# Side-chain swaps in a nanobody against a bacterial peptidyl-prolyl cis-trans isomerase

The target was a bacterial peptidyl-prolyl cis-trans isomerase: MTQLNTGPTDDQQITDPGAIDDDASSEFTETTSGLKYRVLRKGDGAMPAASDSVEVHYKGWLEDGSIFDSSYRRGETISFPLSGVIPGWTEGMQLVGQGGMIELQIPSDLGYGPRGMPPVIPGGATLQFLVELFDVK

The starting nanobody, numbered sequentially along its chain, was: EVQLVESGGGVVQPGGSLRLSCAASGSTLTRYPMYWYRQAAGIERELIATILTKGRTNYVDSVKGRFTISRDNSENTMYLQMNSLRAEDTGLYYCAAGNLPRRGSSYYWGQGTLVTVSS

Computed backbone of the complex, before any changes:
Amino acid sequence: MTQLNTGPTDDQQITDPGAIDDDASSEFTETTSGLKYRVLRKGDGAMPAASDSVEVHYKGWLEDGSIFDSSYRRGETISFPLSGVIPGWTEGMQLVGQGGMIELQIPSDLGYGPRGMPPVIPGGATLQFLVELFDVK
Amino acid sequence: EVQLVESGGGVVQPGGSLRLSCAASGSTLTRYPMYWYRQAAGIERELIATILTKGRTNYVDSVKGRFTISRDNSENTMYLQMNSLRAEDTGLYYCAAGNLPRRGSSYYWGQGTLVTVSS
Repeated sequence: MTQLNTGPTDDQQITDPGAIDDDASSEFTETTSGLKYRVLRKGDGAMPAASDSVEVHYKGWLEDGSIFDSSYRRGETISFPLSGVIPGWTEGMQLVGQGGMIELQIPSDLGYGPRGMPPVIPGGATLQFLVELFDVK
Repeated sequence: EVQLVESGGGVVQPGGSLRLSCAASGSTLTRYPMYWYRQAAGIERELIATILTKGRTNYVDSVKGRFTISRDNSENTMYLQMNSLRAEDTGLYYCAAGNLPRRGSSYYWGQGTLVTVSS
């Protein structure tokens, strides 16, 4: 029915996300915080804790499909301390194991709030992210 | 560690030009998106320009066409060329580095350089 994909692409990507699990659910799950997520590929490694750092490939886009940032354009993973990211990432990254891929829909109160990060992120924006988790540190 | 140092601020007349510099440590310019923010008295810092690791740029409408962000990776330095300056451009200008899932408080920040546009 609905085909899962790894979100929008752009001409500047020099690497692509890896494979989605054949049995990945197309349905999002909503947590009590209002975060929505779906696991596109289960990892078989450690799940991050909020105090950990994660090494990822990621891309983020707005509801209109426009990509505001992507490690796939750079061809390199990057690490983030989960204590230094927006709350939707802190919660969301704890829902996937190392080696996995997760898609996040982050409402603005778990993102950049009514201020946003203009001009890149409008105030009140819901953020879409695809994140591949390579390592938990 | 990431260290950022701004310079080039000063007093300039309306319509004038300034070029700000942001000296960055190590390979910061190629590993992180880089930003210019400004802060007028009594208001919060405003993001005004971005340069991504591969060189793509973005600007707020109020500076588009007047300001140009650029970099020289061999000098580990980012620049902001400011032309057609207006009184409302007065403020403290900061460079910053970080990827967008970071909260702004978790970016790396310079100390700021003051730009005053007055007749």

All structures and changes in binding were computed, and none was confirmed by experiment.

1. In a word, the prediction for K54G+N99L was neutral. Binder N99, in CDR3, had hydrogen-bonded to target Y58; leucine gave up that bond but packed against target I78 as well as F80, perhaps an even trade. Binder position 54, in CDR2, only grazed the target as either lysine or glycine. The starting design remained the incumbent.

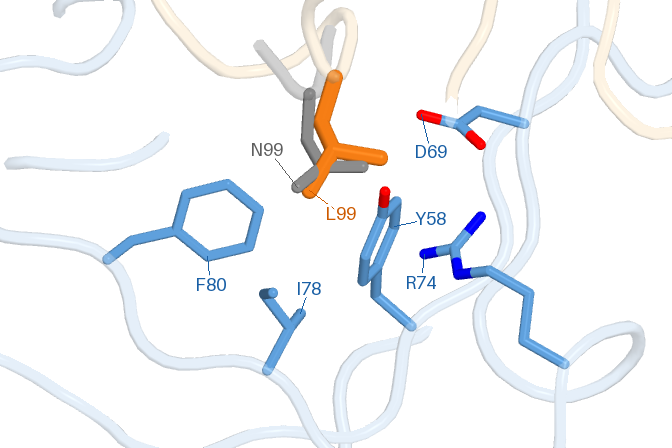
N99L beside target Y58, I78 and F80, with the old side chain gray, the new one orange and target residues blue. Here and below, any dashes link polar atoms that lie close in one sampled model; some don't hold up in repeat predictions, and the text doesn't count them.

2. S106D was expected to leave binding about unchanged. The CDR3 serine had hydrogen-bonded to the backbone of target G84, whereas aspartate only rested against that residue. New contacts elsewhere, from binder K54 to the backbone of target R73 and from binder L100 to target M117, may have compensated. The swap was not kept.

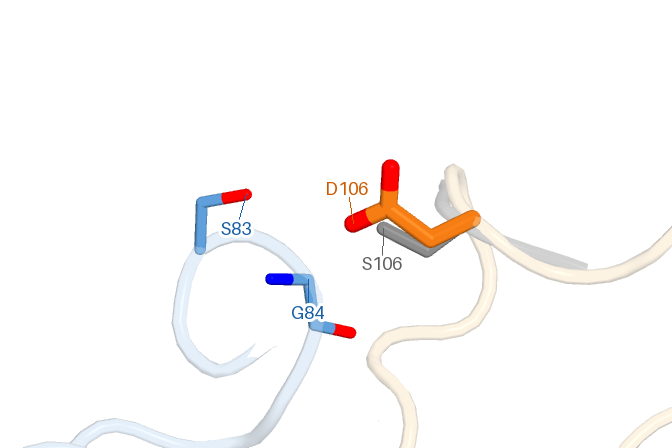
S106D beside target S83 and G84.

3. The binder bearing K54D far outperformed the incumbent in the predictions. Lysine had placed a positive charge at the fringe of target R73, itself positive, whereas aspartate formed a salt bridge with it. This charge pairing probably drove the gain. Binder T53 also acquired a hydrogen bond to target R74, and binder Y35 and L47 settled against target M117. This design became the incumbent.

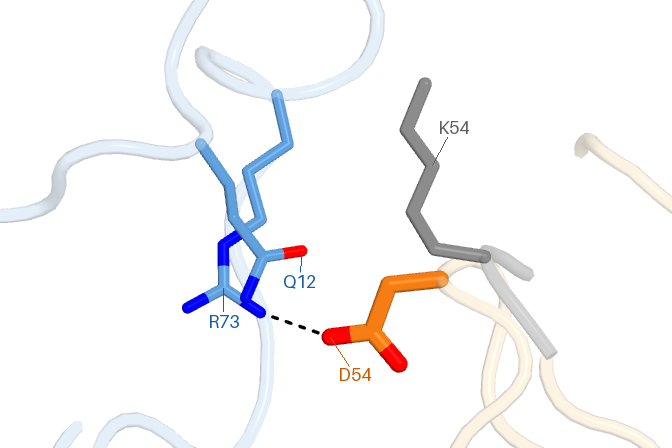
K54D beside target Q12 and R73, with the old binder laid onto the new pose.

4. Checked in silico, T53N+Y59F looked like a downgrade. In CDR2, asparagine lost the threonine's hydrogen bond to target R74 and only brushed target D69 and R74, while phenylalanine lost the tyrosine's faint contact with target P119. The missing bond was a plausible cause, but the round did not separate the swaps. Both were dropped.

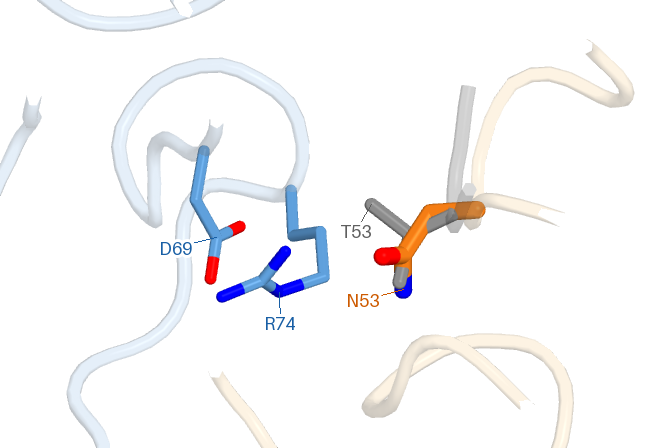
T53N beside target D69 and R74.

5. The computed verdict on Y107I was, in a word, worse. The CDR3 tyrosine had lain against target M117, but isoleucine made no lasting contact, and binder Y35 lost its hold on that methionine too. Aromatic rings pair well with methionine, and a shorter, branched side chain presumably could not offer the same surface. The incumbent stood.

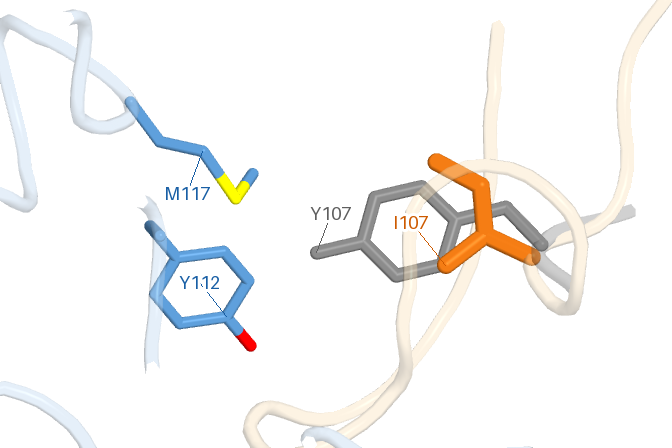
Y107I beside target Y112 and M117.

6. R103S was predicted to weaken binding. The CDR3 arginine had stretched along target G84, V85 and I86, hydrogen-bonding to the backbone of S83 and V85 in the same loop. Serine bonded only to target G84 and lost the packing, apparently being too short to span the loop. Arginine was retained.

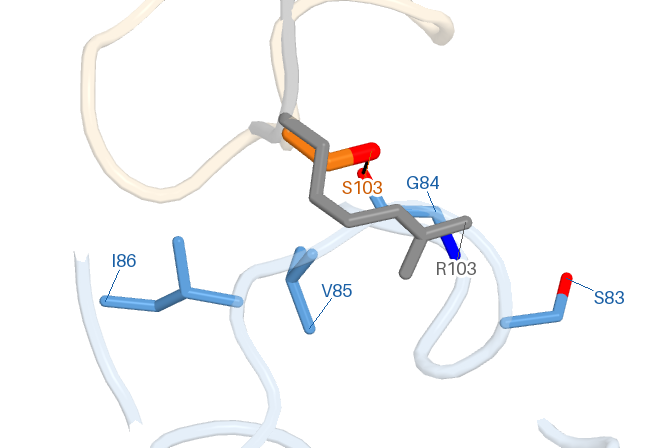
R103S beside target S83, G84, V85 and I86.

7. As modelled, the binder bearing R56W underperformed the incumbent. The CDR2 arginine had hydrogen-bonded to the backbone of target I67, despite lying near the like charge of target R73. Tryptophan merely skimmed target V120, and the bond from binder T53 to target R74 disappeared, suggesting that the bulky ring disturbed its neighbours. The swap was discarded.

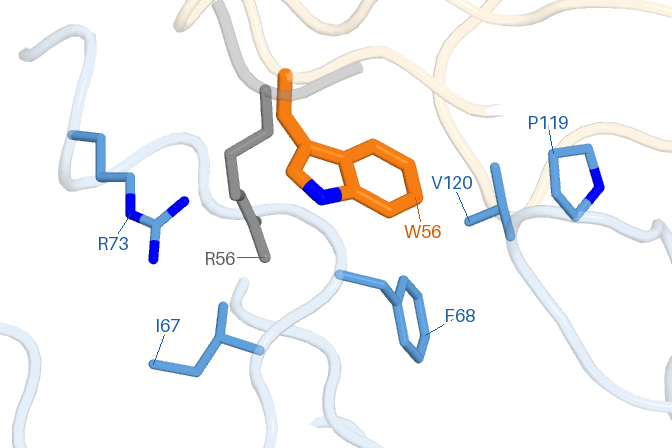
R56W beside target I67, R73 and V120.

8. In silico, R103P looked like a severe downgrade. Of the arginine's contacts, proline kept only packing against target V85, and binder S106 no longer packed against target G84. Proline lacks a backbone NH and restricts loop shape, which may explain why it lost even the backbone-to-backbone bond with target G84 that serine had preserved. The incumbent was unchanged.

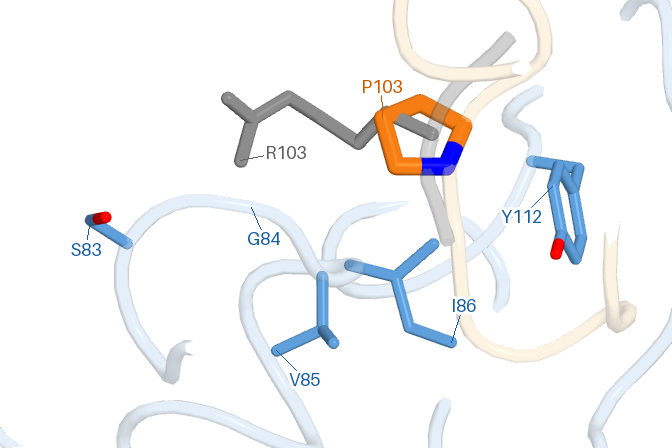
R103P beside target S83, G84, V85 and I86.

9. Put briefly, the prediction for P101Y+S106Q was far worse. Binder P101 had nestled among target Y58, F80, W89 and F129, and binder S106 had bonded to target G84. The variant could not be placed reliably on the target, so its contacts were unknown. Tyrosine may have been too large for this aromatic pocket, although a role for glutamine could not be excluded. Neither swap was kept.

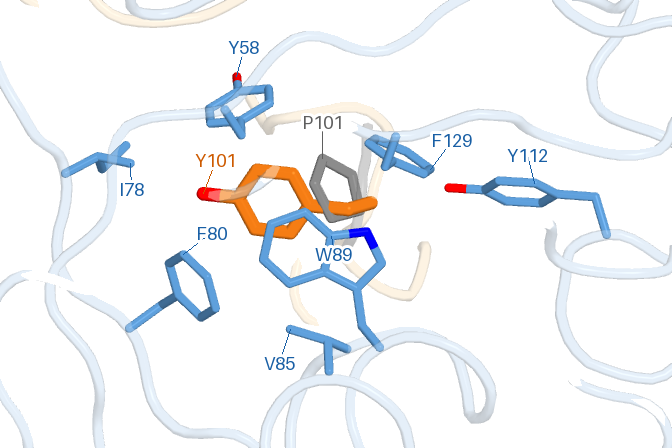
P101Y beside target Y58, F80, W89 and F129.

10. P33S+G104E was expected to strengthen binding. Neither position, in CDR1 and CDR3 respectively, held a steady target contact afterwards, and the original proline had only grazed target D69. Elsewhere, binder L52 met target V120, binder T53 bonded to target D69, and the backbone of binder L100 bonded to target Y58. However, binder Y35 and L47 left target M117, and binder E44 lost its salt bridge with target R115. These mixed changes did not clearly explain the gain, and neither swap could be credited alone. Both joined K54D in the incumbent.

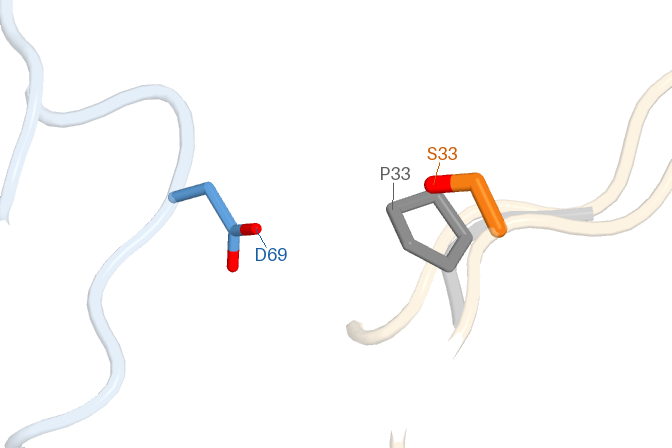
P33S beside target D69.

11. The binder bearing Y107F was predicted to outperform the incumbent by a wide margin. The tyrosine had by now only a marginal contact with target M117, whereas phenylalanine packed against it. Binder Y35 and L47 returned to that methionine, and the salt bridge from binder E44 to target R115 re-formed. Removing the hydroxyl while keeping the ring probably let this hydrophobic cluster close. The swap was carried forward.

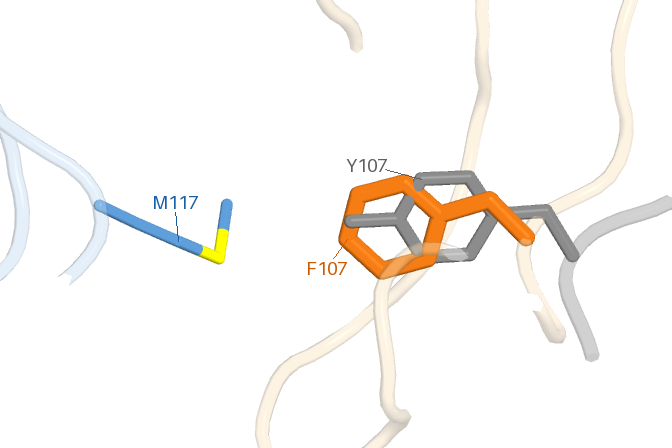
Y107F beside target M117.

12. Checked computationally, Y35V+P101I looked like a large downgrade. Valine, in CDR1, lost the tyrosine's contact with target M117, and framework L47 of the binder left target M117 and P119. Isoleucine kept the proline's backbone bonds to target I86 and Y112 and most of its pocket contacts. The broken methionine cluster, the loss of proline's rigidity, or both could have been responsible. The pair was rejected.

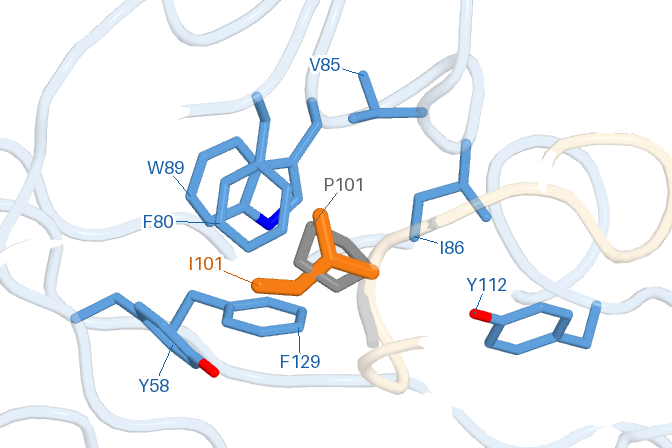
P101I beside target F80, I86, W89, Y112 and F129.

13. In a word, R56N was computed to be neutral. Asparagine made no persistent target contact, giving up the bond to the backbone of target I67 but also removing a positive charge near target R73. The two effects may have cancelled, and that bond's loss alone now seemed unlikely to explain the tryptophan result. The incumbent stayed.

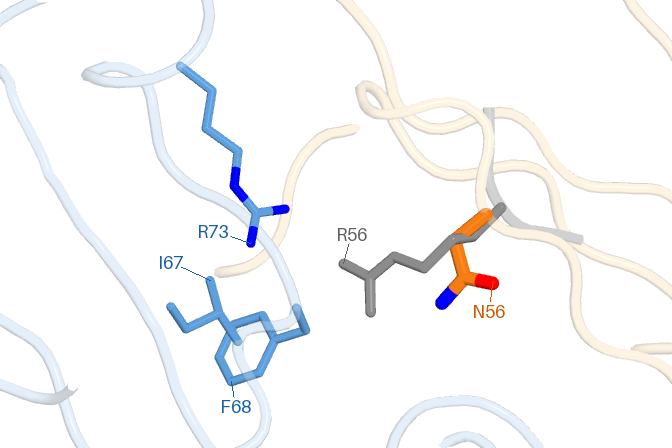
R56N beside target I67, F68 and R73.

14. N99L+S106N was predicted to leave binding much as it was. Leucine at binder position 99 lay against target I78 and F80, just as asparagine had. Binder N106 still touched target G84 but lacked the serine's hydrogen bond, which again appeared dispensable. Neither swap was adopted.

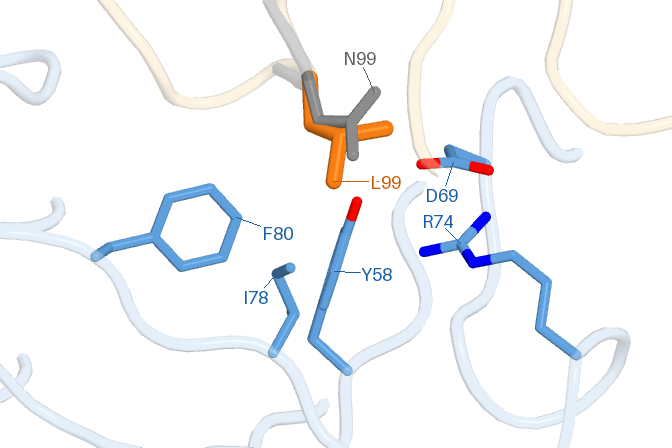
N99L beside target Y58, I78 and F80.

15. The binder bearing R102L performed like the incumbent in the predictions. This CDR3 position lost its contact with target P81 but kept its packing against target F80 and its backbone bond to target Y112. Neither retained contact required a positive charge, which probably explained the tolerance. Arginine stayed in place.

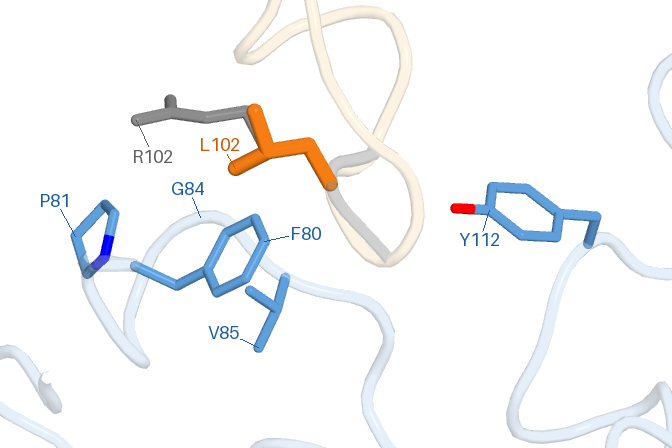
R102L beside target F80, P81 and Y112.

16. Examined in silico, Y35M looked like a downgrade. Methionine did not maintain the tyrosine's packing against target M117, and binder N99 slipped from target I78. As valine had also lost the M117 contact, an aromatic ring seemed the better fit at this CDR1 position. The swap was set aside.

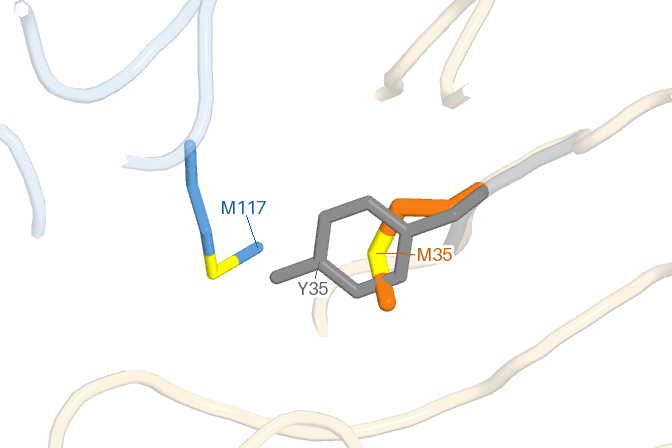
Y35M beside target M117.

The best design came from round 11, carried P33S+K54D+G104E+Y107F and was predicted to bind far better than the start: EVQLVESGGGVVQPGGSLRLSCAASGSTLTRYSMYWYRQAAGIERELIATILTDGRTNYVDSVKGRFTISRDNSENTMYLQMNSLRAEDTGLYYCAAGNLPRRESSFYWGQGTLVTVSS

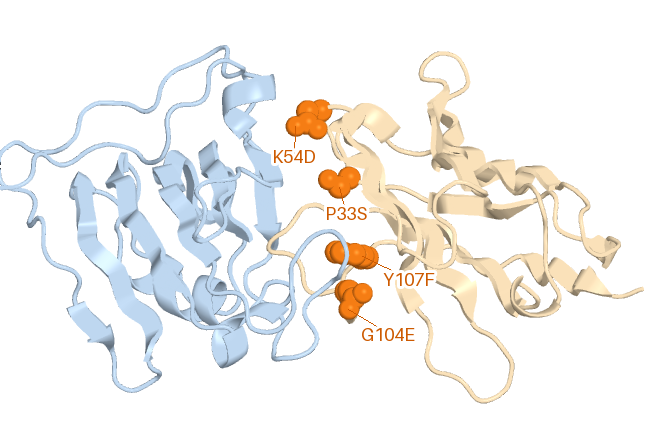
The whole final complex, with the target pale blue, the binder pale orange and the side chains that differ from the start as orange spheres.

Overall, the predictions favored a binder anchored through CDR3. Binder L100 and P101 occupied the target's hydrophobic surface, with the proline against target F80, W89 and F129, while the long side chain of binder R103 followed the target loop from S83 to I86. Around target M117, they favored aromatic rings at binder positions 35 and 107, with phenylalanine the best tried at 107, alongside binder L47 and the salt bridge from binder E44 to target R115. Opposite target R73 and R74, they favored aspartate at binder position 54 and a hydrogen-bonding threonine at 53. Binder S33 and E104 were supported only as a pair.

Binder positions 99, 102 and 106 tolerated some substitution without predicted gain, and position 56 accepted asparagine. The predictions argued against lysine at binder position 54, tryptophan at 56, serine or especially proline at 103, and removing the ring at 35 or 107. Replacing binder P101 also appeared risky, although it was only ever tried alongside another swap.